# Mutating a minibinder against RuvC

The target was RuvC, the bacterial crossover junction endodeoxyribonuclease: MFVLGIDPGLSRCGYGLINIEKSKERAVAAGVIRTSPDEETSVRLFEIRNEIRALISEYRPEVVAIERVLFQRNVKTAVSVSQAIGVIMVEALDANCEIAEYSPTEVKLAVAGYGGAQKAEIQTMVQLLLEIEKKLDPVDAADALAVALCYSANRSMVTR

The starting design was a 63-residue minibinder: MSEVELLRVFRRLFRATGSAEEAISEFKEYVRRRYGADVDVEQFSPRSFFIRVEGREIFIAIV

A model of the two together, with the target as the first chain:
Amino acid sequence: MFVLGIDPGLSRCGYGLINIEKSKERAVAAGVIRTSPDEETSVRLFEIRNEIRALISEYRPEVVAIERVLFQRNVKTAVSVSQAIGVIMVEALDANCEIAEYSPTEVKLAVAGYGGAQKAEIQTMVQLLLEIEKKLDPVDAADALAVALCYSANRSMVTR
Amino acid sequence: MSEVELLRVFRRLFRATGSAEEAISEFKEYVRRRYGADVDVEQFSPRSFFIRVEGREIFIAIV
């Protein structure tokens, strides 16, 4: 099954796709959707919508896992990130994807084993868990893969 | 520049040619025609690549 992880943002929206088969996670694609600060917010959100739609169409993920916004130092950043999340959720729902949301603490706990892990540690653990030989740069892509791994870890812990 | 287009095109070239070398060569030509840009592709396993273009880095594995 494919899981699409999202590190949401208006200017930089990280995406990370994993394949889960027989409890093994493999990285399939990772990168960053970028929008120009010189464009209106509505145009930038439309570009994110188009890229997310194209990504879902190409890979047909069963799940879109999104990092939840809890607290932001900058109000404008909190608003723009929330707008991007809303757009992504609508596209995921329209494509009949399951939507999973995780706090930053939940992602860190799933990937590094504790909720206080630093970003560099998350990046390292993503590389190890997915057997990626080189450091993912930019970190947004690694963070998105971490969200997808969080889904996989929480899925495995659910008793059926 | 659409990263998803790059992922799609590279994936399809790899599947059509069955050869990383041929896929990379054709992909470089595609990016040059489409975007006027030079792309670098680093292979680090039989099916895993980093695509670097215009300051972007994209990971892809052919599944």

The site had three main parts. The binder's first helix lay against target Tyr15 and a helical face running from Glu51 to Tyr59. Its third strand paired with the target strand around Val28 and Ala30, and its sheet met the target loop around Lys134 and Leu136.

Nothing was measured in the lab: all structures and outcomes were computed. Each mutant was built on and compared with the best design so far, called the reference.

## The paired strand and its surroundings

The first mutant combined Phe59→Tyr and Ala61→Gly in the binder's third strand. Phe59 had rested on target Ala27, Val28 and Ala29, and Ala61 on Val28. The mutant came out ahead in the prediction and became the reference. Both positions kept their backbone hydrogen bonds to the target strand, while the tyrosine reached target Ile132 and Leu136 and the glycine gave up packing on Val28. Bridging strand and loop may have helped, but this comparison could not separate the two mutations.

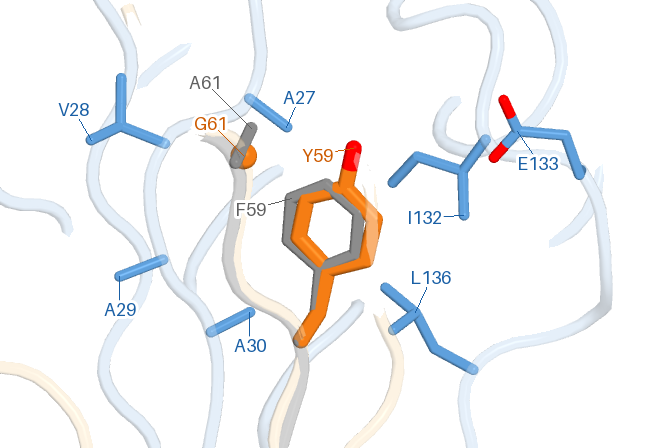
Binder Phe59→Tyr and Ala61→Gly, with old side chains in gray, new ones in orange and target residues, including Ala27 to Ala30, Ile132 and Leu136, in blue. Dashes in these pictures mark polar contacts in a single prediction; the description keeps to bonds found in a majority of the models.

Next came Glu3→Asp with Phe44→Trp. Binder Glu3, in the first helix, had hydrogen-bonded to target Tyr15 and the Val32 backbone, while Phe44, in the first strand, had touched target Glu133 and Lys134. The predicted effect was neutral, and the reference stayed. The shorter aspartate held Tyr15 but lost Val32, and tryptophan kept the same partners as phenylalanine. Either both mutations mattered little or their effects cancelled.

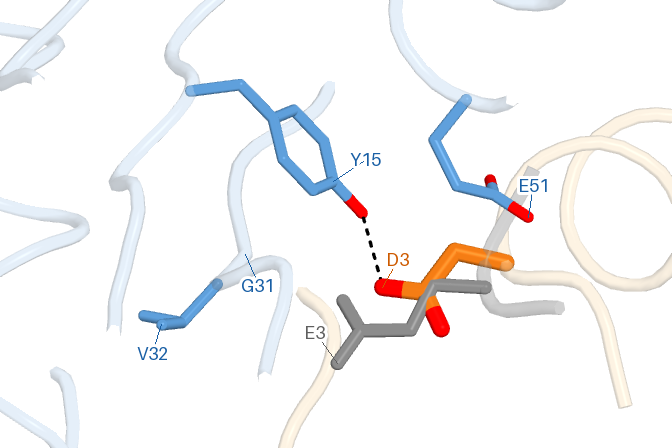
Binder Glu3→Asp beside target Tyr15, Val32 and Glu51.

Glu54→Asp shortened a binder loop residue that had no lasting contact with the target. This mutant ranked lower. The aspartate found no partner either, although binder Glu3 traded its bond to target Val32 for a backbone hydrogen bond to Glu51. The contacts offered no clear explanation.

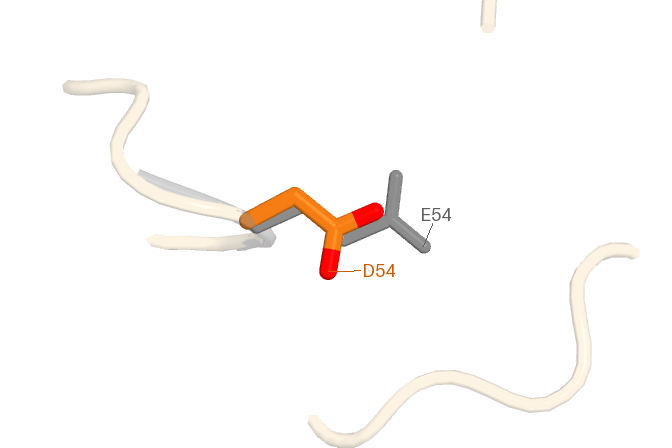
Binder Glu54→Asp, with no target residue near enough to be drawn.

## The sheet and the target loop

In the binder's second strand, Ser48→Gln replaced a hydrogen-bond partner of target Glu133. The predicted effect was positive, and the mutation was carried forward. Glutamine bonded to the backbone of target Glu131 instead. Binder Phe44 shifted from target Glu133 to Ile132, and binder Tyr59 gained a hydrogen bond to the target's Ala27 backbone and packing on Val28. The longer amide may have let the sheet settle more closely against the site.

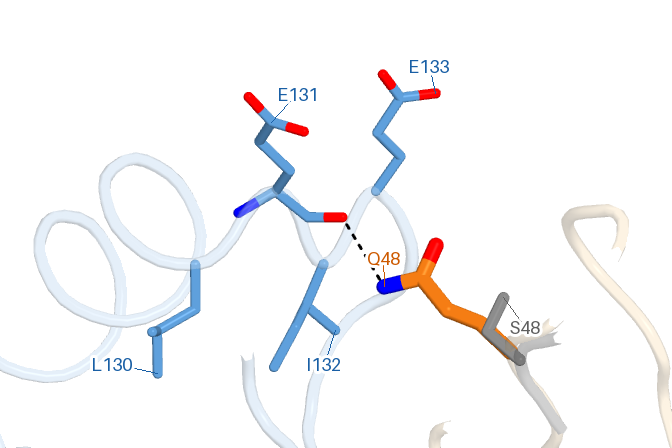
Binder Ser48→Gln beside target Leu130 to Glu133.

Arg8→Asn and Phe50→Ala were tested together. Binder Arg8 had formed a salt bridge with target Glu58, and Phe50, in the second strand, had covered target Lys134 and Leu136. The pair was far inferior by the score. Asparagine still touched Glu58 but could not pair with its charge, and alanine made no steady contact. Losing either the salt bridge or the aromatic surface could have been costly, and their shares were unknown.

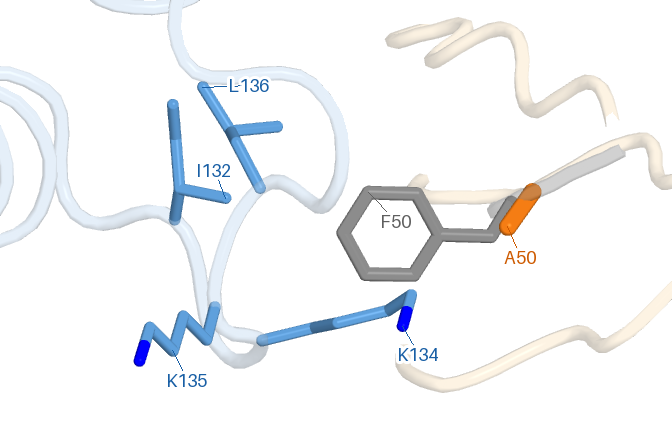
Binder Phe50→Ala facing target Ile132, Lys134 and Leu136.

Phe44→Trp was then tried alone, at a binder position that now lay against target Ile132 and Lys134. It came out behind in the prediction. The indole kept Lys134 but exchanged Ile132 for Glu133, suggesting that the smaller ring fitted the hydrophobic part of this loop better.

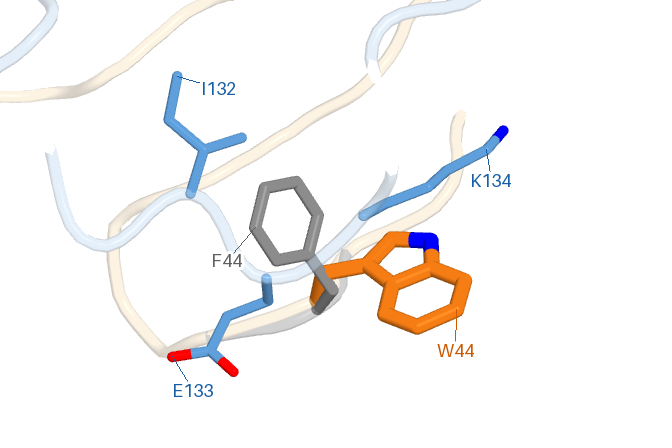
Binder Phe44→Trp with target Ile132, Glu133 and Lys134.

Tyr59→Phe removed the hydroxyl from the binder tyrosine, which had bonded to the target's Ala27 backbone and packed along Ala27 to Ala30 and on Ile132. The mutation was expected to hurt binding. Phenylalanine kept that packing and even added target Leu136, but the bond to Ala27 was gone. This comparison supported a role for the hydroxyl itself, probably in satisfying a backbone group on the target strand.

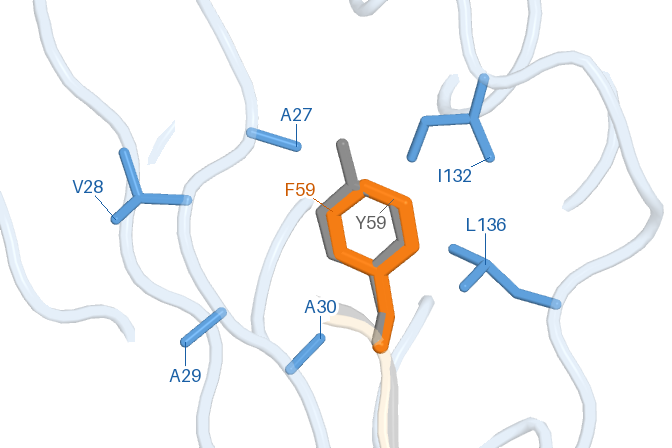
Binder Tyr59→Phe against target Ala27 to Ala30, Ile132 and Leu136.

## Nonpolar contacts on the helix and sheet

Val4→Phe and Val63→Met changed opposite ends of the binder. Val4 had sat on target Ala54 and Leu55, and Val63 had touched target Asn19. The mutant ranked far lower. Phenylalanine lost Leu55 and lay on Ala54 and Glu58, while binder Arg8 stopped packing on that glutamate. Methionine added target Phe2 and Val28, so new contacts were no guarantee of a gain. Crowding between the helices was a plausible cause, though the methionine could not be excluded.

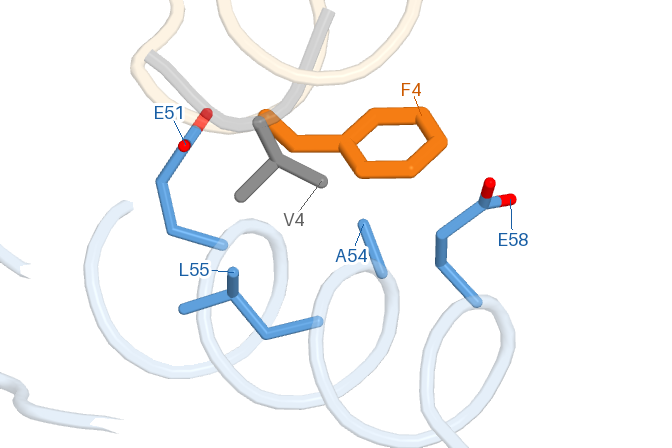
Binder Val4→Phe near target Glu51, Ala54, Leu55 and Glu58.

The binder's second strand then received Phe50→Met and Arg52→Ala. Phe50 had leaned on target Lys134 and Leu136, whereas Arg52 had no consistent partner. The predicted effect was negative. Methionine only grazed target Leu136 and Asp137, and binder Glu57 lost its bond to the Asp137 backbone. As with the earlier alanine, the loss of the broad ring at position 50 may have mattered, but neither replacement was tested alone.

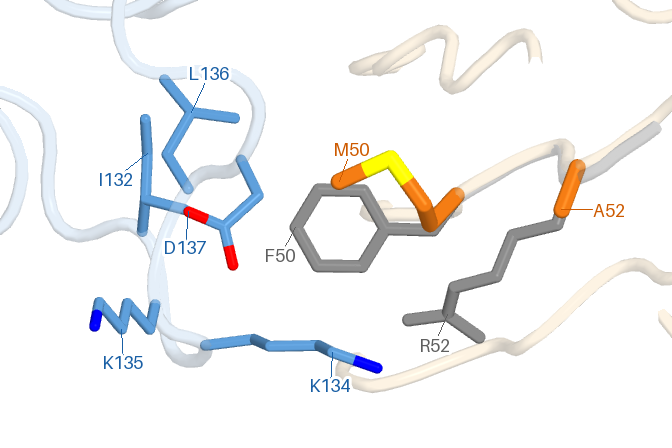
Binder Phe50→Met and Arg52→Ala near target Lys134, Leu136 and Asp137.

Leu7→Tyr altered a binder helix residue that had nestled against target Tyr15 and Ala29. This mutant came out far behind in the prediction. It could not be placed reliably on the target, so there were no new contacts to interpret. A larger, rigid side chain with a polar tip may simply not have fitted the space leucine occupied.

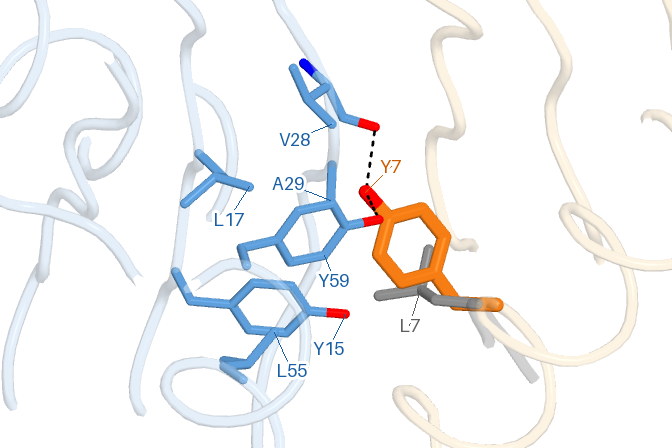
Binder Leu7→Tyr among target Tyr15, Leu17, Ala29, Leu55 and Tyr59.

## Polar contacts along the first helix

Glu3→Ile put a hydrocarbon side chain where the binder had hydrogen-bonded to target Tyr15 and the Val32 backbone. It was inferior by the score. Isoleucine touched target Tyr15 and Glu51 but made neither bond, and binder Ser2 also lost its bond to Glu51. The position appeared to need a hydrogen-bond acceptor, which glutamate and aspartate both supplied.

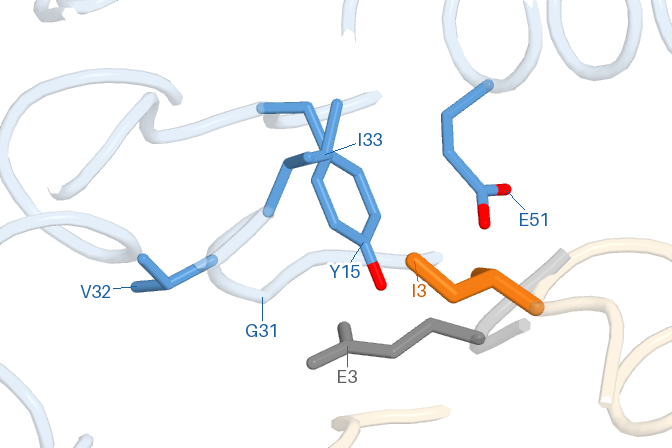
Binder Glu3→Ile beside target Tyr15, Val32 and Glu51.

Just before the helix, Ser2→Lys replaced the binder serine that had hydrogen-bonded to target Glu51. The mutant ranked lower. Lysine formed a salt bridge with Glu51, but binder Glu3 lost its bond to target Val32 and binder Leu7 came away from target Tyr15. The new charge pair probably did not repay the disturbance to its neighbors.

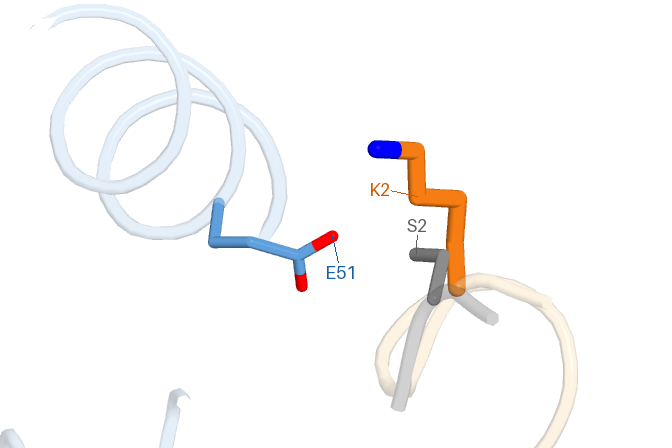
Binder Ser2→Lys opposite target Glu51.

Another mutant joined Arg12→Asn with Arg52→Leu. Binder Arg12 had been salt-bridged to target Glu58, while Arg52 had no stable contact. The predicted effect was strongly negative. Neither new residue engaged the target, and binder Glu57 lost its bond to the target's Asp137 backbone. Removing positive charge near Glu58 was the most direct explanation, although an indirect role for Arg52 remained possible.

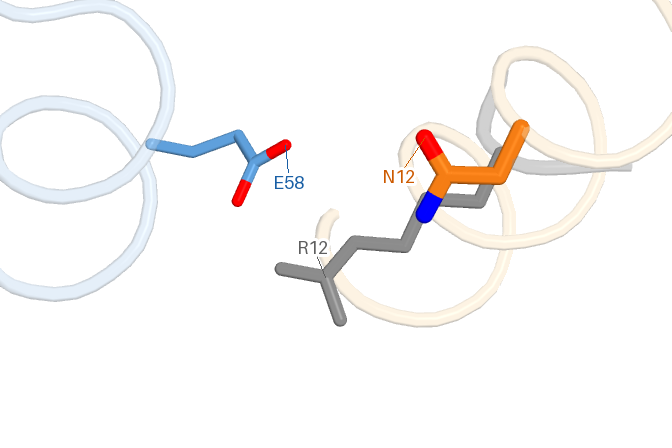
Binder Arg12→Asn opposite target Glu58.

## The helix tip and the outer strands

Val4→Thr was paired with Phe44→Trp. Binder Val4 had contacted target Ala54 and Leu55, and Phe44 had contacted target Ile132 and Lys134. The combination was expected to hurt binding badly. Threonine hydrogen-bonded to target Glu51 but lost Leu55, and tryptophan again exchanged Ile132 for Glu133. Because tryptophan alone had cost less on the same reference, the threonine probably added to the penalty, perhaps by bringing a hydroxyl to a nonpolar patch.

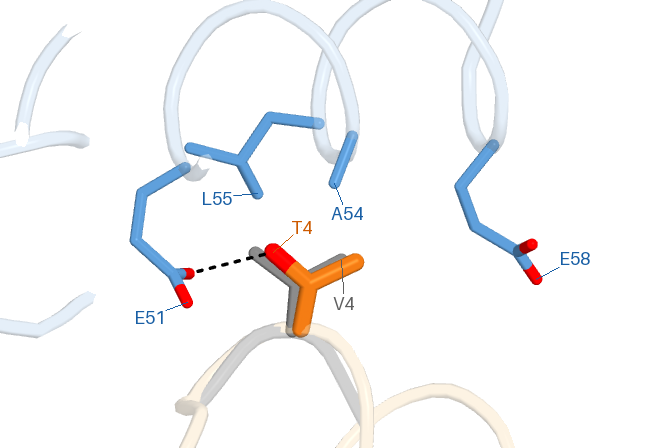
Binder Val4→Thr near target Glu51, Ala54 and Leu55.

Glu3→Asp and Val4→Ala shortened neighboring binder side chains. Glu3 had bonded to target Tyr15 and Val32, and Val4 had rested on target Ala54 and Leu55. The mutant was superior by the score and became the reference. Aspartate kept Tyr15 while releasing Val32, alanine kept Ala54 and Leu55, and both made backbone hydrogen bonds to target Glu51. Smaller side chains may have let the helix tip approach that glutamate without losing Leu55, as phenylalanine and threonine had. Neither mutation could be credited alone.

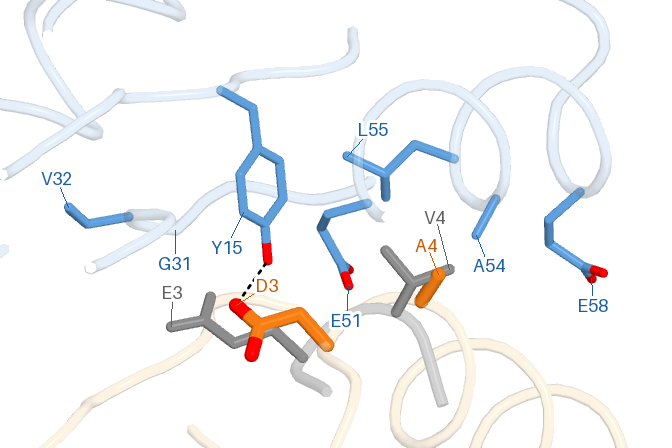
Binder Glu3→Asp and Val4→Ala with target Tyr15, Val32, Glu51, Ala54 and Leu55.

Arg56→Glu and Gly61→Ala changed the binder's third strand. Arg56 had only brushed target Arg34, and Gly61 had paired with target Val28 through its backbone. The mutant came out behind in the prediction. Despite its complementary charge, glutamate made only marginal contact with target Val32 and Arg34. Alanine regained packing on Val28, but binder Tyr59 lost its bond to target Ala27 and binder Val63 left target Arg26. The methyl may have nudged the strand, though its effect was not isolated.

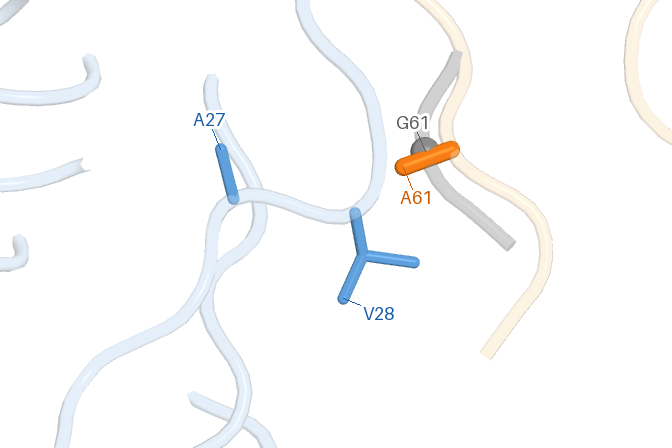
Binder Gly61→Ala beside target Ala27 and Val28.

## The interface as a whole

The best design carried Glu3→Asp, Val4→Ala, Ser48→Gln, Phe59→Tyr and Ala61→Gly. It ranked far higher than the start, and its interface was predicted with confidence.

Its sequence was: MSDAELLRVFRRLFRATGSAEEAISEFKEYVRRRYGADVDVEQFSPRQFFIRVEGREIYIGIV

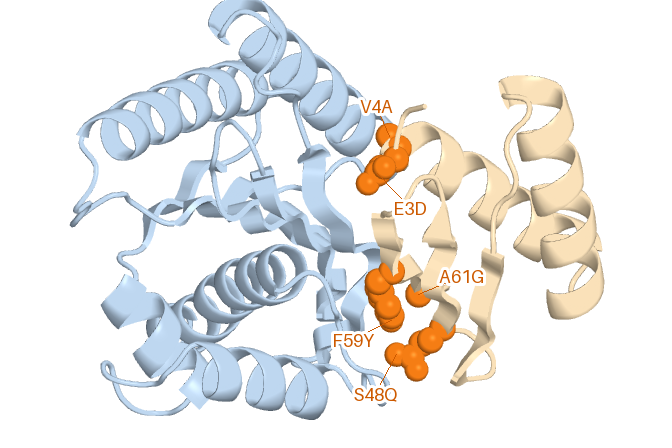
The final complex, with the target in pale blue, the binder in pale orange and side chains that differ from the start as orange spheres.

Along the binder's first helix, the predictions favored serine at position 2, a carboxylate at 3 for target Tyr15, a small nonpolar residue at 4 and leucine at 7. Arginines at 8 and 12, facing target Glu58, also seemed useful, although they were changed only in double mutants.

On the binder's sheet, they favored tyrosine at 59 to link the target's strand and loop, glutamine at 48 to reach the loop backbone, and phenylalanine at 44 over target Ile132. Paired mutations gave less direct support to phenylalanine at 50 and glycine at 61. The changes to avoid, by these predictions, were aromatic bulk at 4 or 7, tryptophan at 44, and any new contact gained by unsettling the hydrogen bonds and close packing around it.